A leucine on a helix of the small ribosomal subunit protein eS24, from Thermoplasma volcanium, lies at the centre of this site, where several side chains of a nanobody converge on it. Nothing here is tested in an assay: all structures and binding effects are a model's predictions.

Target: MVELVITEKRDNPILKRKELKYTLKFENARTPSREEIKEIIAKHEGAQKELIIVESNKQLTGKHEIVGYTKIYQDKASAMLYEPDYELIRNGLKQKEAK

Starting nanobody: EVQLVESGGGLVQPGRSLTLSCAASGFISRKDVVGWYRQAPGKQRELVAAIKRSIIYYADSVKGRFTISRDNAKNSIYLQMNSLRPEDTALYYCAKVDPTRGYGGPYTYKFYWGQGTQVTVSS

This is the structural model for those sequences.
Amino acid sequence: MVELVITEKRDNPILKRKELKYTLKFENARTPSREEIKEIIAKHEGAQKELIIVESNKQLTGKHEIVGYTKIYQDKASAMLYEPDYELIRNGLKQKEAK
Amino acid sequence: EVQLVESGGGLVQPGRSLTLSCAASGFISRKDVVGWYRQAPGKQRELVAAIKRSIIYYADSVKGRFTISRDNAKNSIYLQMNSLRPEDTALYYCAKVDPTRGYGGPYTYKFYWGQGTQVTVSS
């Protein structure tokens, strides 16, 4: 079982997004994947998965806890505008170039 | 370091048009977001229109009325504002937004703002 604890939530109207700092606790479970984290945040925040950019996840040494940071954009156009290509690709909003 | 200078604001009647111009000095990368933001009295600054590479963004409130364009040869950004309404009254800022990023932390963006040009739409 993975527990999500939001430690900070900020609205950023200029960048058209919410910014979440959180801790994920997963005692007696394996480390959740980026996609699993995105699904957990989508459900908790009532947001569409494609608008969620999981930017960082740092597992705490010796703990079944991840400290993370995630952005939730208001719409796809805003995400495409402000996010760099590598984040868009990593989060499924832009296709990786061939080669 | 880029500097941005806006011009073309003024007082106009509803339904009229204005063209805002933004002259940039210094380097603007294709990866940079350049665009127009506005701030009405008592409100937060908001994005109006922006360009990054071939991506063009318009706020819903201005779609179909405003057109953003960029002239790379003149290092300039333009906002054509048609069918102006009183709610378009604001101080309009040109901006360049440089993405900066470190792993493990929030995105940090560097905003380069102009001083703004006033647009007033009134009878």

Numbering runs sequentially along each chain. That leucine, target Leu81, meets binder Val33, Ala50, Lys52 and Tyr57. Each candidate is compared with the parent sequence, the best design so far, and its edits are kept only where stated.

Problem: How does K52R+P106G+Y109F, spanning CDR2 and CDR3, affect binding?

Solution: Predicted binding is essentially unchanged. Binder Arg52 keeps lysine's hydrogen bonds to the backbone of target Met80, Leu81 and Glu83, adding a salt bridge to Asp85. Glycine trades packing on target Tyr69 for a backbone hydrogen bond to Arg17, while phenylalanine still meets target Leu15. The nanobody shifts without net benefit.

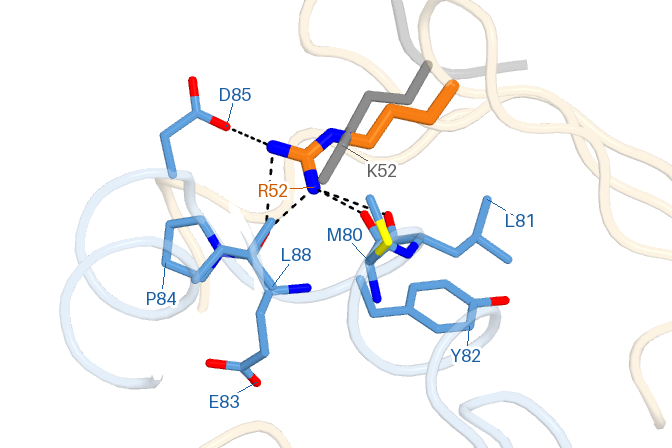
K52R is shown near target Met80, Leu81, Glu83 and Asp85, with the old side chain gray, the new orange and the target blue. The close-ups each come from a single predicted structure, whose polar contacts are dashed; the discussion ignores those that don't recur across predictions.

Problem: What follows from G105H+P106W+Y109I in CDR3?

Solution: The candidate scores about level with the parent sequence. Tryptophan reaches target Glu19 as well as Tyr69, isoleucine stays against target Leu15, and histidine finds no lasting partner. A shift brings binder Arg101 near target Arg17 and Lys71, where repulsion may offset any gain.

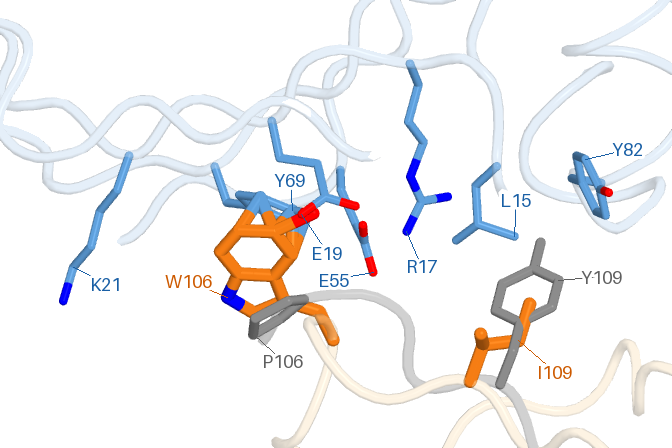
P106W+Y109I appears with target Leu15, Glu19 and Tyr69.

Problem: What does R101L+Y103D+P106Y do in the same loop?

Solution: Predicted binding is slightly improved, making this the parent sequence. Binder Tyr106 rests on target Tyr69 like the proline it replaces, while positions 101 and 103 hold no stable contacts. The benefit may be indirect: binder Tyr109 gains a hydrogen bond to target Glu83, and binder Trp113 meets target Ile14.

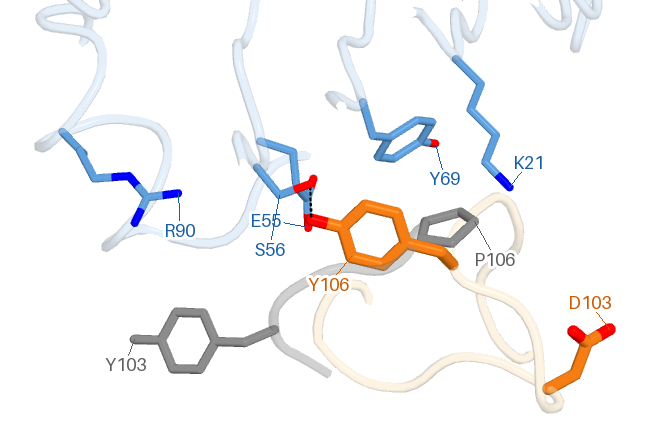
P106Y+Y103D is drawn with target Tyr69 and Arg90.

Problem: How does V33I+T100I+Y106T, in CDR1 and CDR3, compare?

Solution: Computed binding stays about the same. Binder Ile33 covers target Leu81 and Tyr82 just as valine does, while the CDR3 edits give up packing on target Pro84 and Tyr69. The nanobody moves, losing some polar CDR2 contacts but gaining framework contacts with target Pro13, which may compensate.

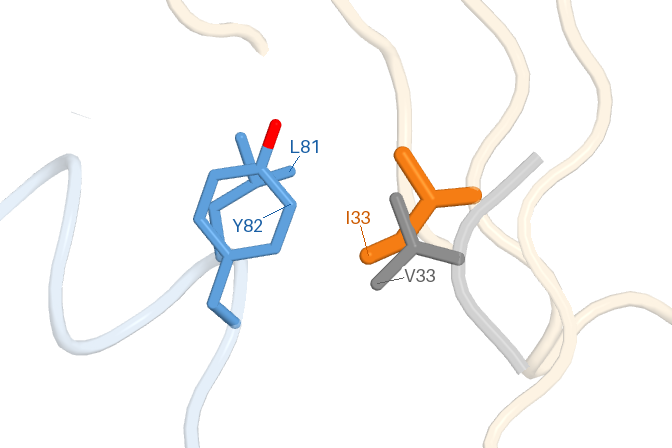
V33I sits beside target Leu81 and Tyr82.

Problem: What is the effect of K52R+I55V+P99I, in CDR2 and CDR3?

Solution: The modelled interaction gets stronger, and all three edits enter the parent sequence. Binder Arg52 bonds to the target backbone at a helix end, where exposed carbonyls suit a positive group, and pairs with target Asp85. Valine maintains contact with target Met80. Binder Ile99 packs against target Tyr82 and Pro84, which proline only grazes. Since K52R also appears in a neutral candidate, this added packing plausibly contributes, though no edit is isolated.

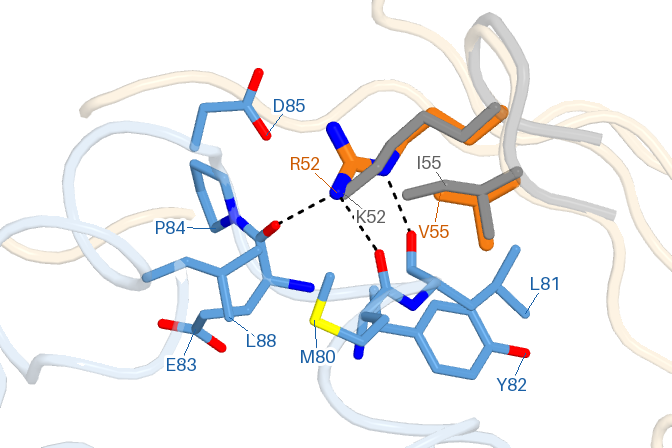
K52R+I55V is shown with target Met80, Leu81, Glu83 and Asp85.

Problem: Where does R53H+Y109W+F111Y, in the same two loops, lead?

Solution: Computed binding goes down sharply. Histidine loses the salt bridge from binder Arg53 to target Asp85. Tryptophan retains much of tyrosine's packing but drops its hydrogen bond to target Arg17. Binder Tyr111 keeps phenylalanine's contacts and adds a hydrogen bond to target Asn12, apparently too little to offset the losses.

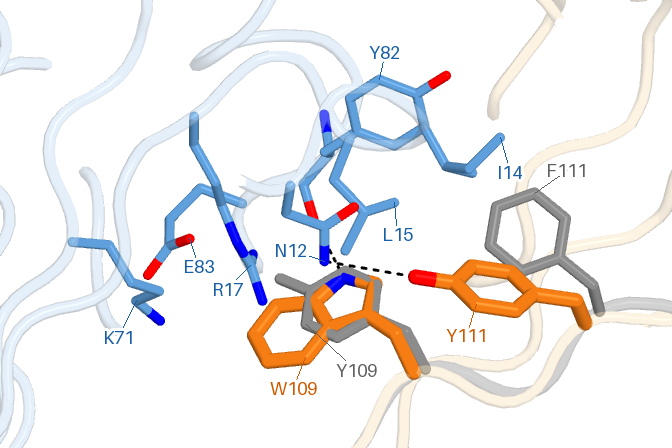
Y109W+F111Y appears among target Asn12, Ile14, Leu15 and Arg17.

Problem: What happens with V33I+Y106G+T108E?

Solution: This candidate is predicted to bind far worse. Isoleucine preserves valine's contacts, but glycine removes packing on target Ser56 and Tyr69, and binder Glu108 has no steady partner. Nearby, binder Tyr109 leaves target Leu15. Added flexibility or the new charge may unsettle CDR3.

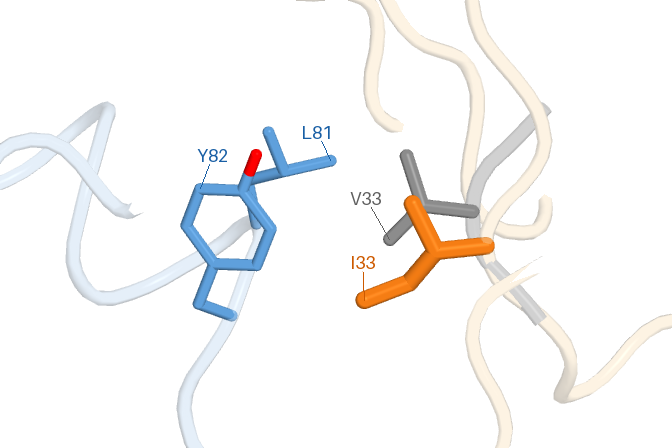
V33I is drawn against target Leu81 and Tyr82.

Problem: How does V33Y+V55W+Y109S, with one edit per CDR, fare?

Solution: It scores far below the parent sequence, and the nanobody cannot be placed reliably. Large rings may crowd the space that the two valines occupy against target Met80, Leu81 and Tyr82. Serine is also probably too small to replace tyrosine against target Leu15, Arg17 and Tyr82.

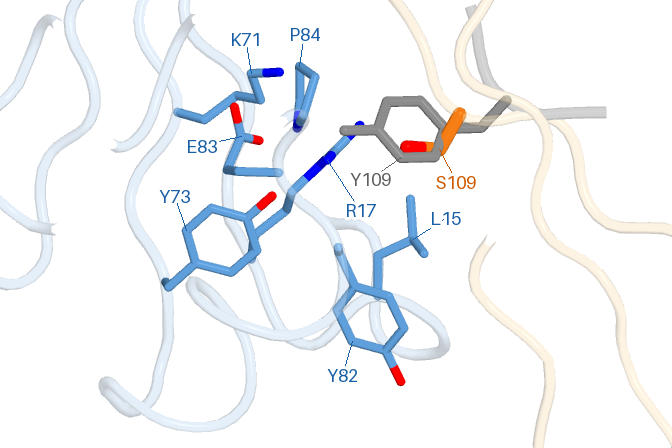
Y109S is shown with target Leu15, Arg17 and Tyr82.

Problem: What comes of Y57K+L101Y+Y109L, in CDR2 and CDR3?

Solution: Computed binding goes up slightly, and the candidate becomes the parent sequence. Binder Lys57 still lies along target Ala77 and Leu81, while its charged tip adds a hydrogen bond to Gln74 and a salt bridge to Asp75. Binder Tyr101 reaches target Tyr86 from a previously idle position. Leucine at 109 keeps packing on target Leu15 and Tyr82 but gives up tyrosine's hydrogen bonds, and the framework engages target Pro13.

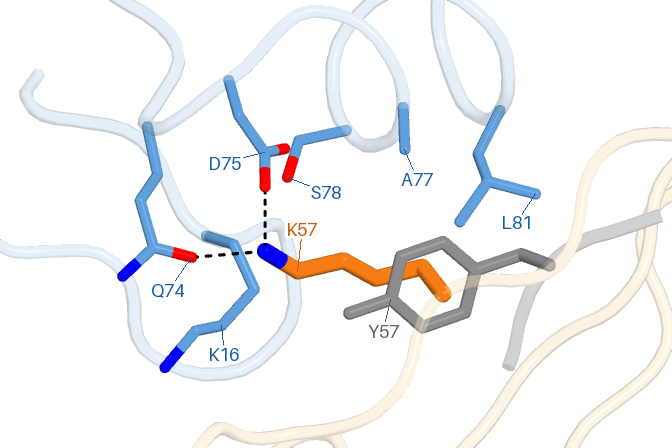
Y57K appears beside target Gln74, Asp75, Ala77 and Leu81.

Problem: How does the interface respond to I51L+R52W+F111R?

Solution: Predicted binding is greatly reduced, with no dependable arrangement of the complex. Tryptophan cannot reproduce the several hydrogen bonds from binder Arg52 to the target backbone, and F111R puts a charge where phenylalanine covers nonpolar target Ile14 and Leu15. Either could be responsible, whereas binder Ile51 only brushes the target.

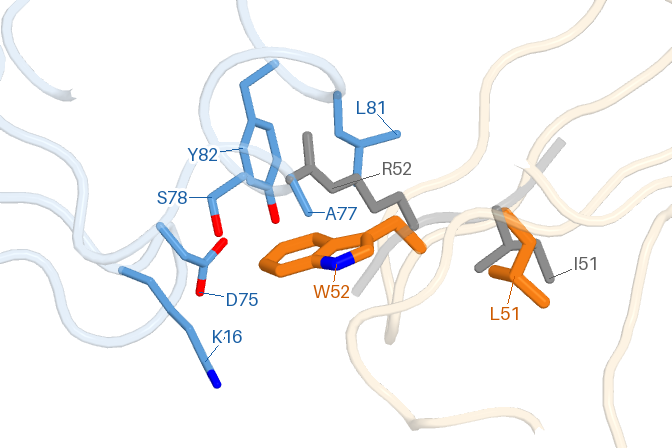
R52W+I51L is shown near target Leu81 and Tyr82, with the old binder overlaid on the new pose.

Problem: What does K31S+V33I+K57L, in CDR1 and CDR2, change?

Solution: The modelled interaction is about as strong as before. Binder position 31 remains unengaged, and 33 keeps its partners. Leucine loses lysine's polar links to target Gln74 and Asp75 but packs along Lys16, Ala77, Ser78 and Leu81. Binder Arg52 also recovers its salt bridge to target Asp85, absent in the parent sequence, so the changes may balance.

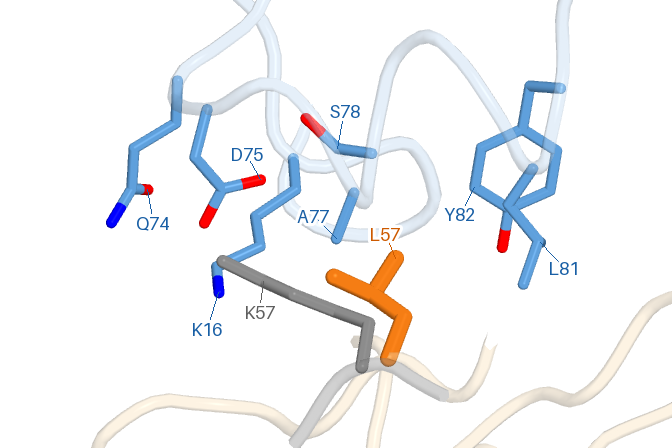
K57L is drawn with target Lys16, Asp75, Ala77 and Leu81.

Problem: What results from R53N+V97P+I99F, in CDR2 and CDR3?

Solution: The modelled interaction gets weaker. Asparagine forfeits the salt bridge from binder Arg53 to target Asp85, and proline, which makes no lasting contact, may constrain the base of CDR3. Phenylalanine adds packing on target Tyr82. Both candidates lacking Arg53 decline, suggesting that its charge pairing matters.

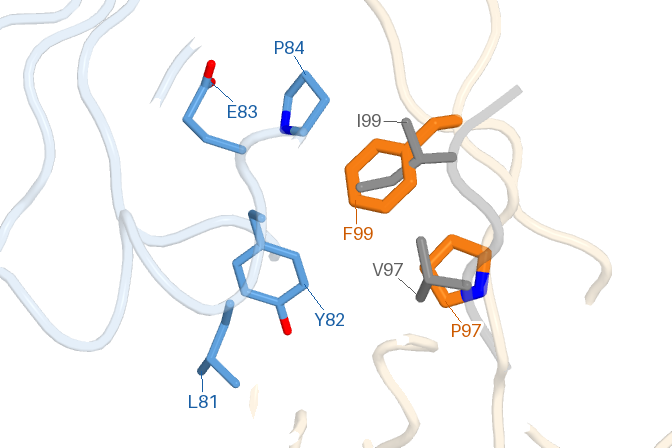
I99F+V97P appears with target Tyr82, Glu83 and Pro84.

Problem: How does V33I+K57V+I99Y compare?

Solution: Predicted binding is probably reduced. Isoleucine again preserves its contacts, and valine loses lysine's links to target Gln74 and Asp75. Binder Tyr99 adds hydrogen bonds to the backbone of target Tyr82 and Glu83, but binder Tyr107 and Leu109 each lose some packing. Since the K57L candidate tolerates losing lysine, disturbance of CDR3 may contribute.

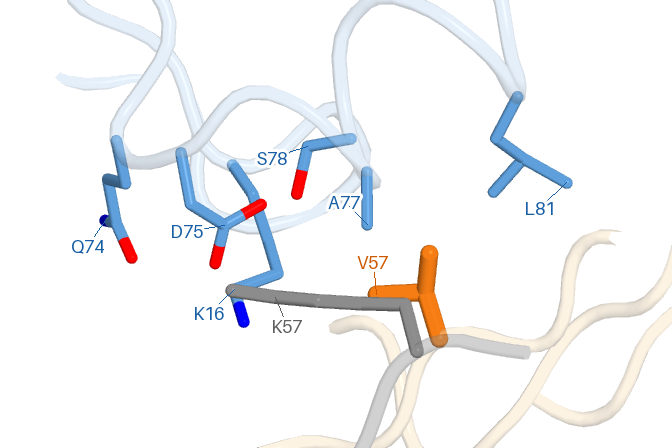
K57V sits near target Lys16, Gln74, Asp75 and Leu81.

Problem: What is the outcome of K31S+I99Y+T108E?

Solution: Computed binding goes down steeply. Binder Tyr99 gains packing and a hydrogen bond at target Tyr82, while positions 31 and 108 remain without stable partners. A few packing contacts vanish elsewhere, which hardly explains so large a drop. T108E occurs in two strongly disfavored candidates, making it suspect, but it is never tested alone.

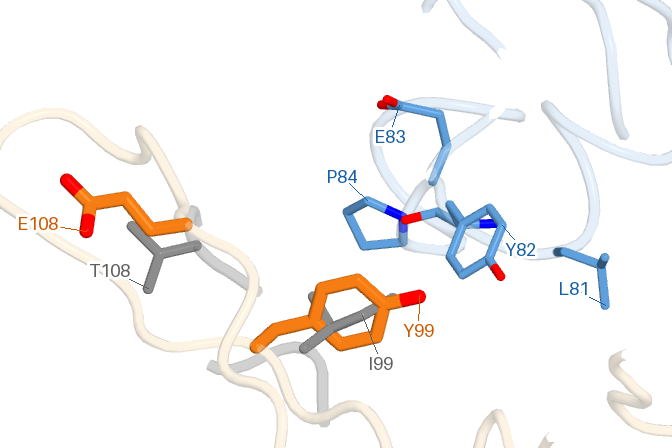
I99Y+T108E is shown with target Tyr82, Glu83 and Pro84.

Problem: Where does R52M+Y107V+L109F leave the design?

Solution: It is predicted to bind much worse, and its position on the target is uncertain. Methionine cannot donate arginine's side-chain hydrogen bonds. Valine lacks both the hydroxyl that binder Tyr107 offers target Lys71 and Glu83 and the ring that lies against Pro84, Tyr86 and Glu87. These losses seem likelier causes than phenylalanine at 109, which an earlier candidate tolerates.

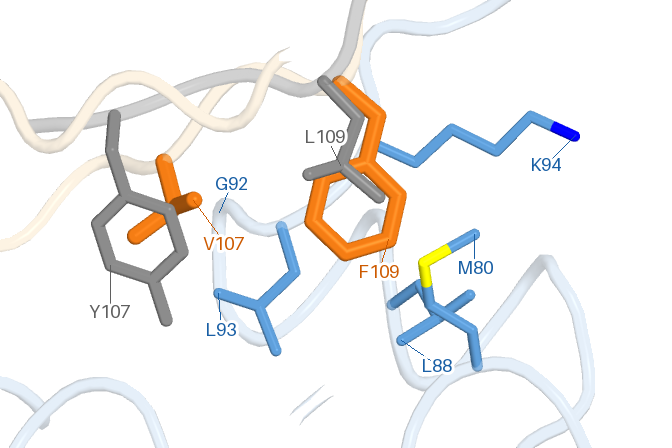
Y107V+L109F appears near target Met80, Leu88 and Leu93, with the old binder overlaid on the new pose.

Problem: What does A50V+R52D+K57R, entirely within CDR2, do?

Solution: The candidate scores far below the parent sequence and yields no trustworthy pose. Aspartate would present a negative charge to the target carbonyls that accept arginine's hydrogen bonds, a likely mismatch. Valine might also crowd target Leu81, while K57R conserves charge.

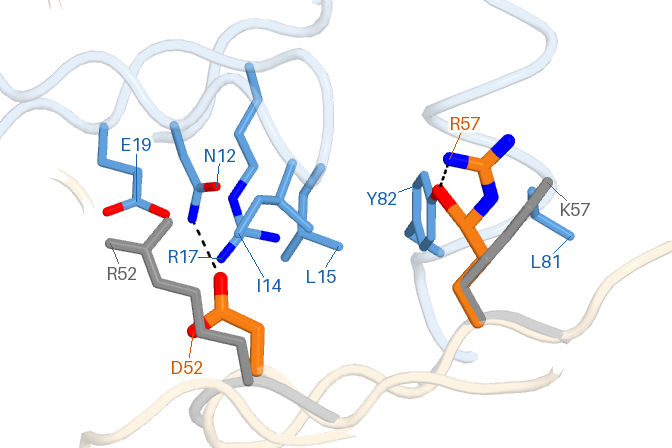
K57R+R52D is drawn with target Ile14, Leu15, Leu81 and Tyr82, with the old binder overlaid on the new pose.

Problem: How does I51W+V55I+K57Q, also in CDR2, fare?

Solution: Predicted binding is reduced. Tryptophan still only skims target Leu81, and isoleucine keeps valine's partners. Glutamine exchanges the links to target Gln74 and Asp75 for a hydrogen bond to Ser78. Binder Tyr37 and Arg52 each lose a hydrogen bond, and binder Ala50 leaves target Leu81, perhaps because the added bulk alters how CDR2 sits.

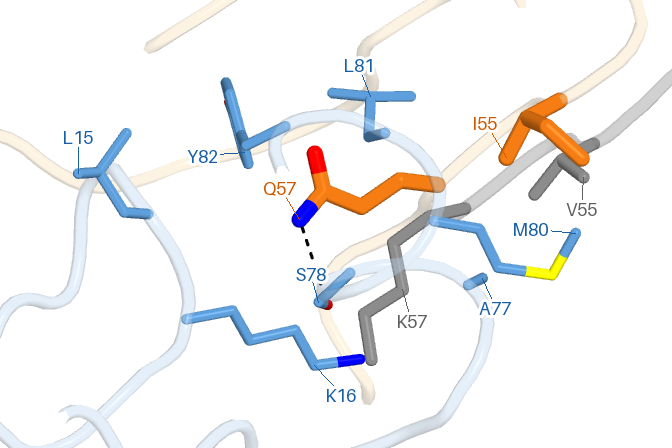
K57Q+V55I is shown beside target Ala77, Ser78, Met80 and Leu81.

The best design overall is the parent sequence established by Y57K+L101Y+Y109L. Relative to the start it carries K52R+I55V+Y57K+P99I+R101Y+Y103D+P106Y+Y109L, and it is predicted to bind far better, with a confidently modelled interface.

Final nanobody: EVQLVESGGGLVQPGRSLTLSCAASGFISRKDVVGWYRQAPGKQRELVAAIRRSVIKYADSVKGRFTISRDNAKNSIYLQMNSLRPEDTALYYCAKVDITYGDGGYYTLKFYWGQGTQVTVSS

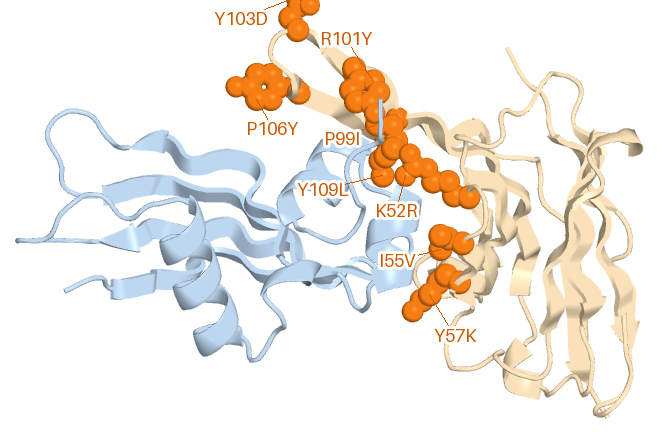
The whole final complex shows the target in pale blue, the binder in pale orange and the side chains that differ from the start as orange spheres.

The predictions favor a binder that surrounds target Leu81 and its neighbours with compact nonpolar side chains at 33, 50 and 55. They favor a positive hydrogen-bond donor at binder 52 for the backbone of target Met80, Leu81 and Glu83, and arginine at 53 for target Asp85. At binder 57, lysine combines packing with a salt bridge to target Asp75, although a candidate with leucine does about as well.

In CDR3, the favored design places binder Ile99 against target Pro84, Tyr101 and Tyr107 against target Tyr86, and hydrophobic residues at 109 and 111 over target Leu15 and Ile14, while the framework holds target Pro13. Because the edits come in groups, the cautions remain inferences: avoid removing the positive charges at binder 52 and 53, putting large rings at 33, 51 or 55, shrinking 107 to valine or 109 to serine, and introducing glutamate at 108 or arginine at 111.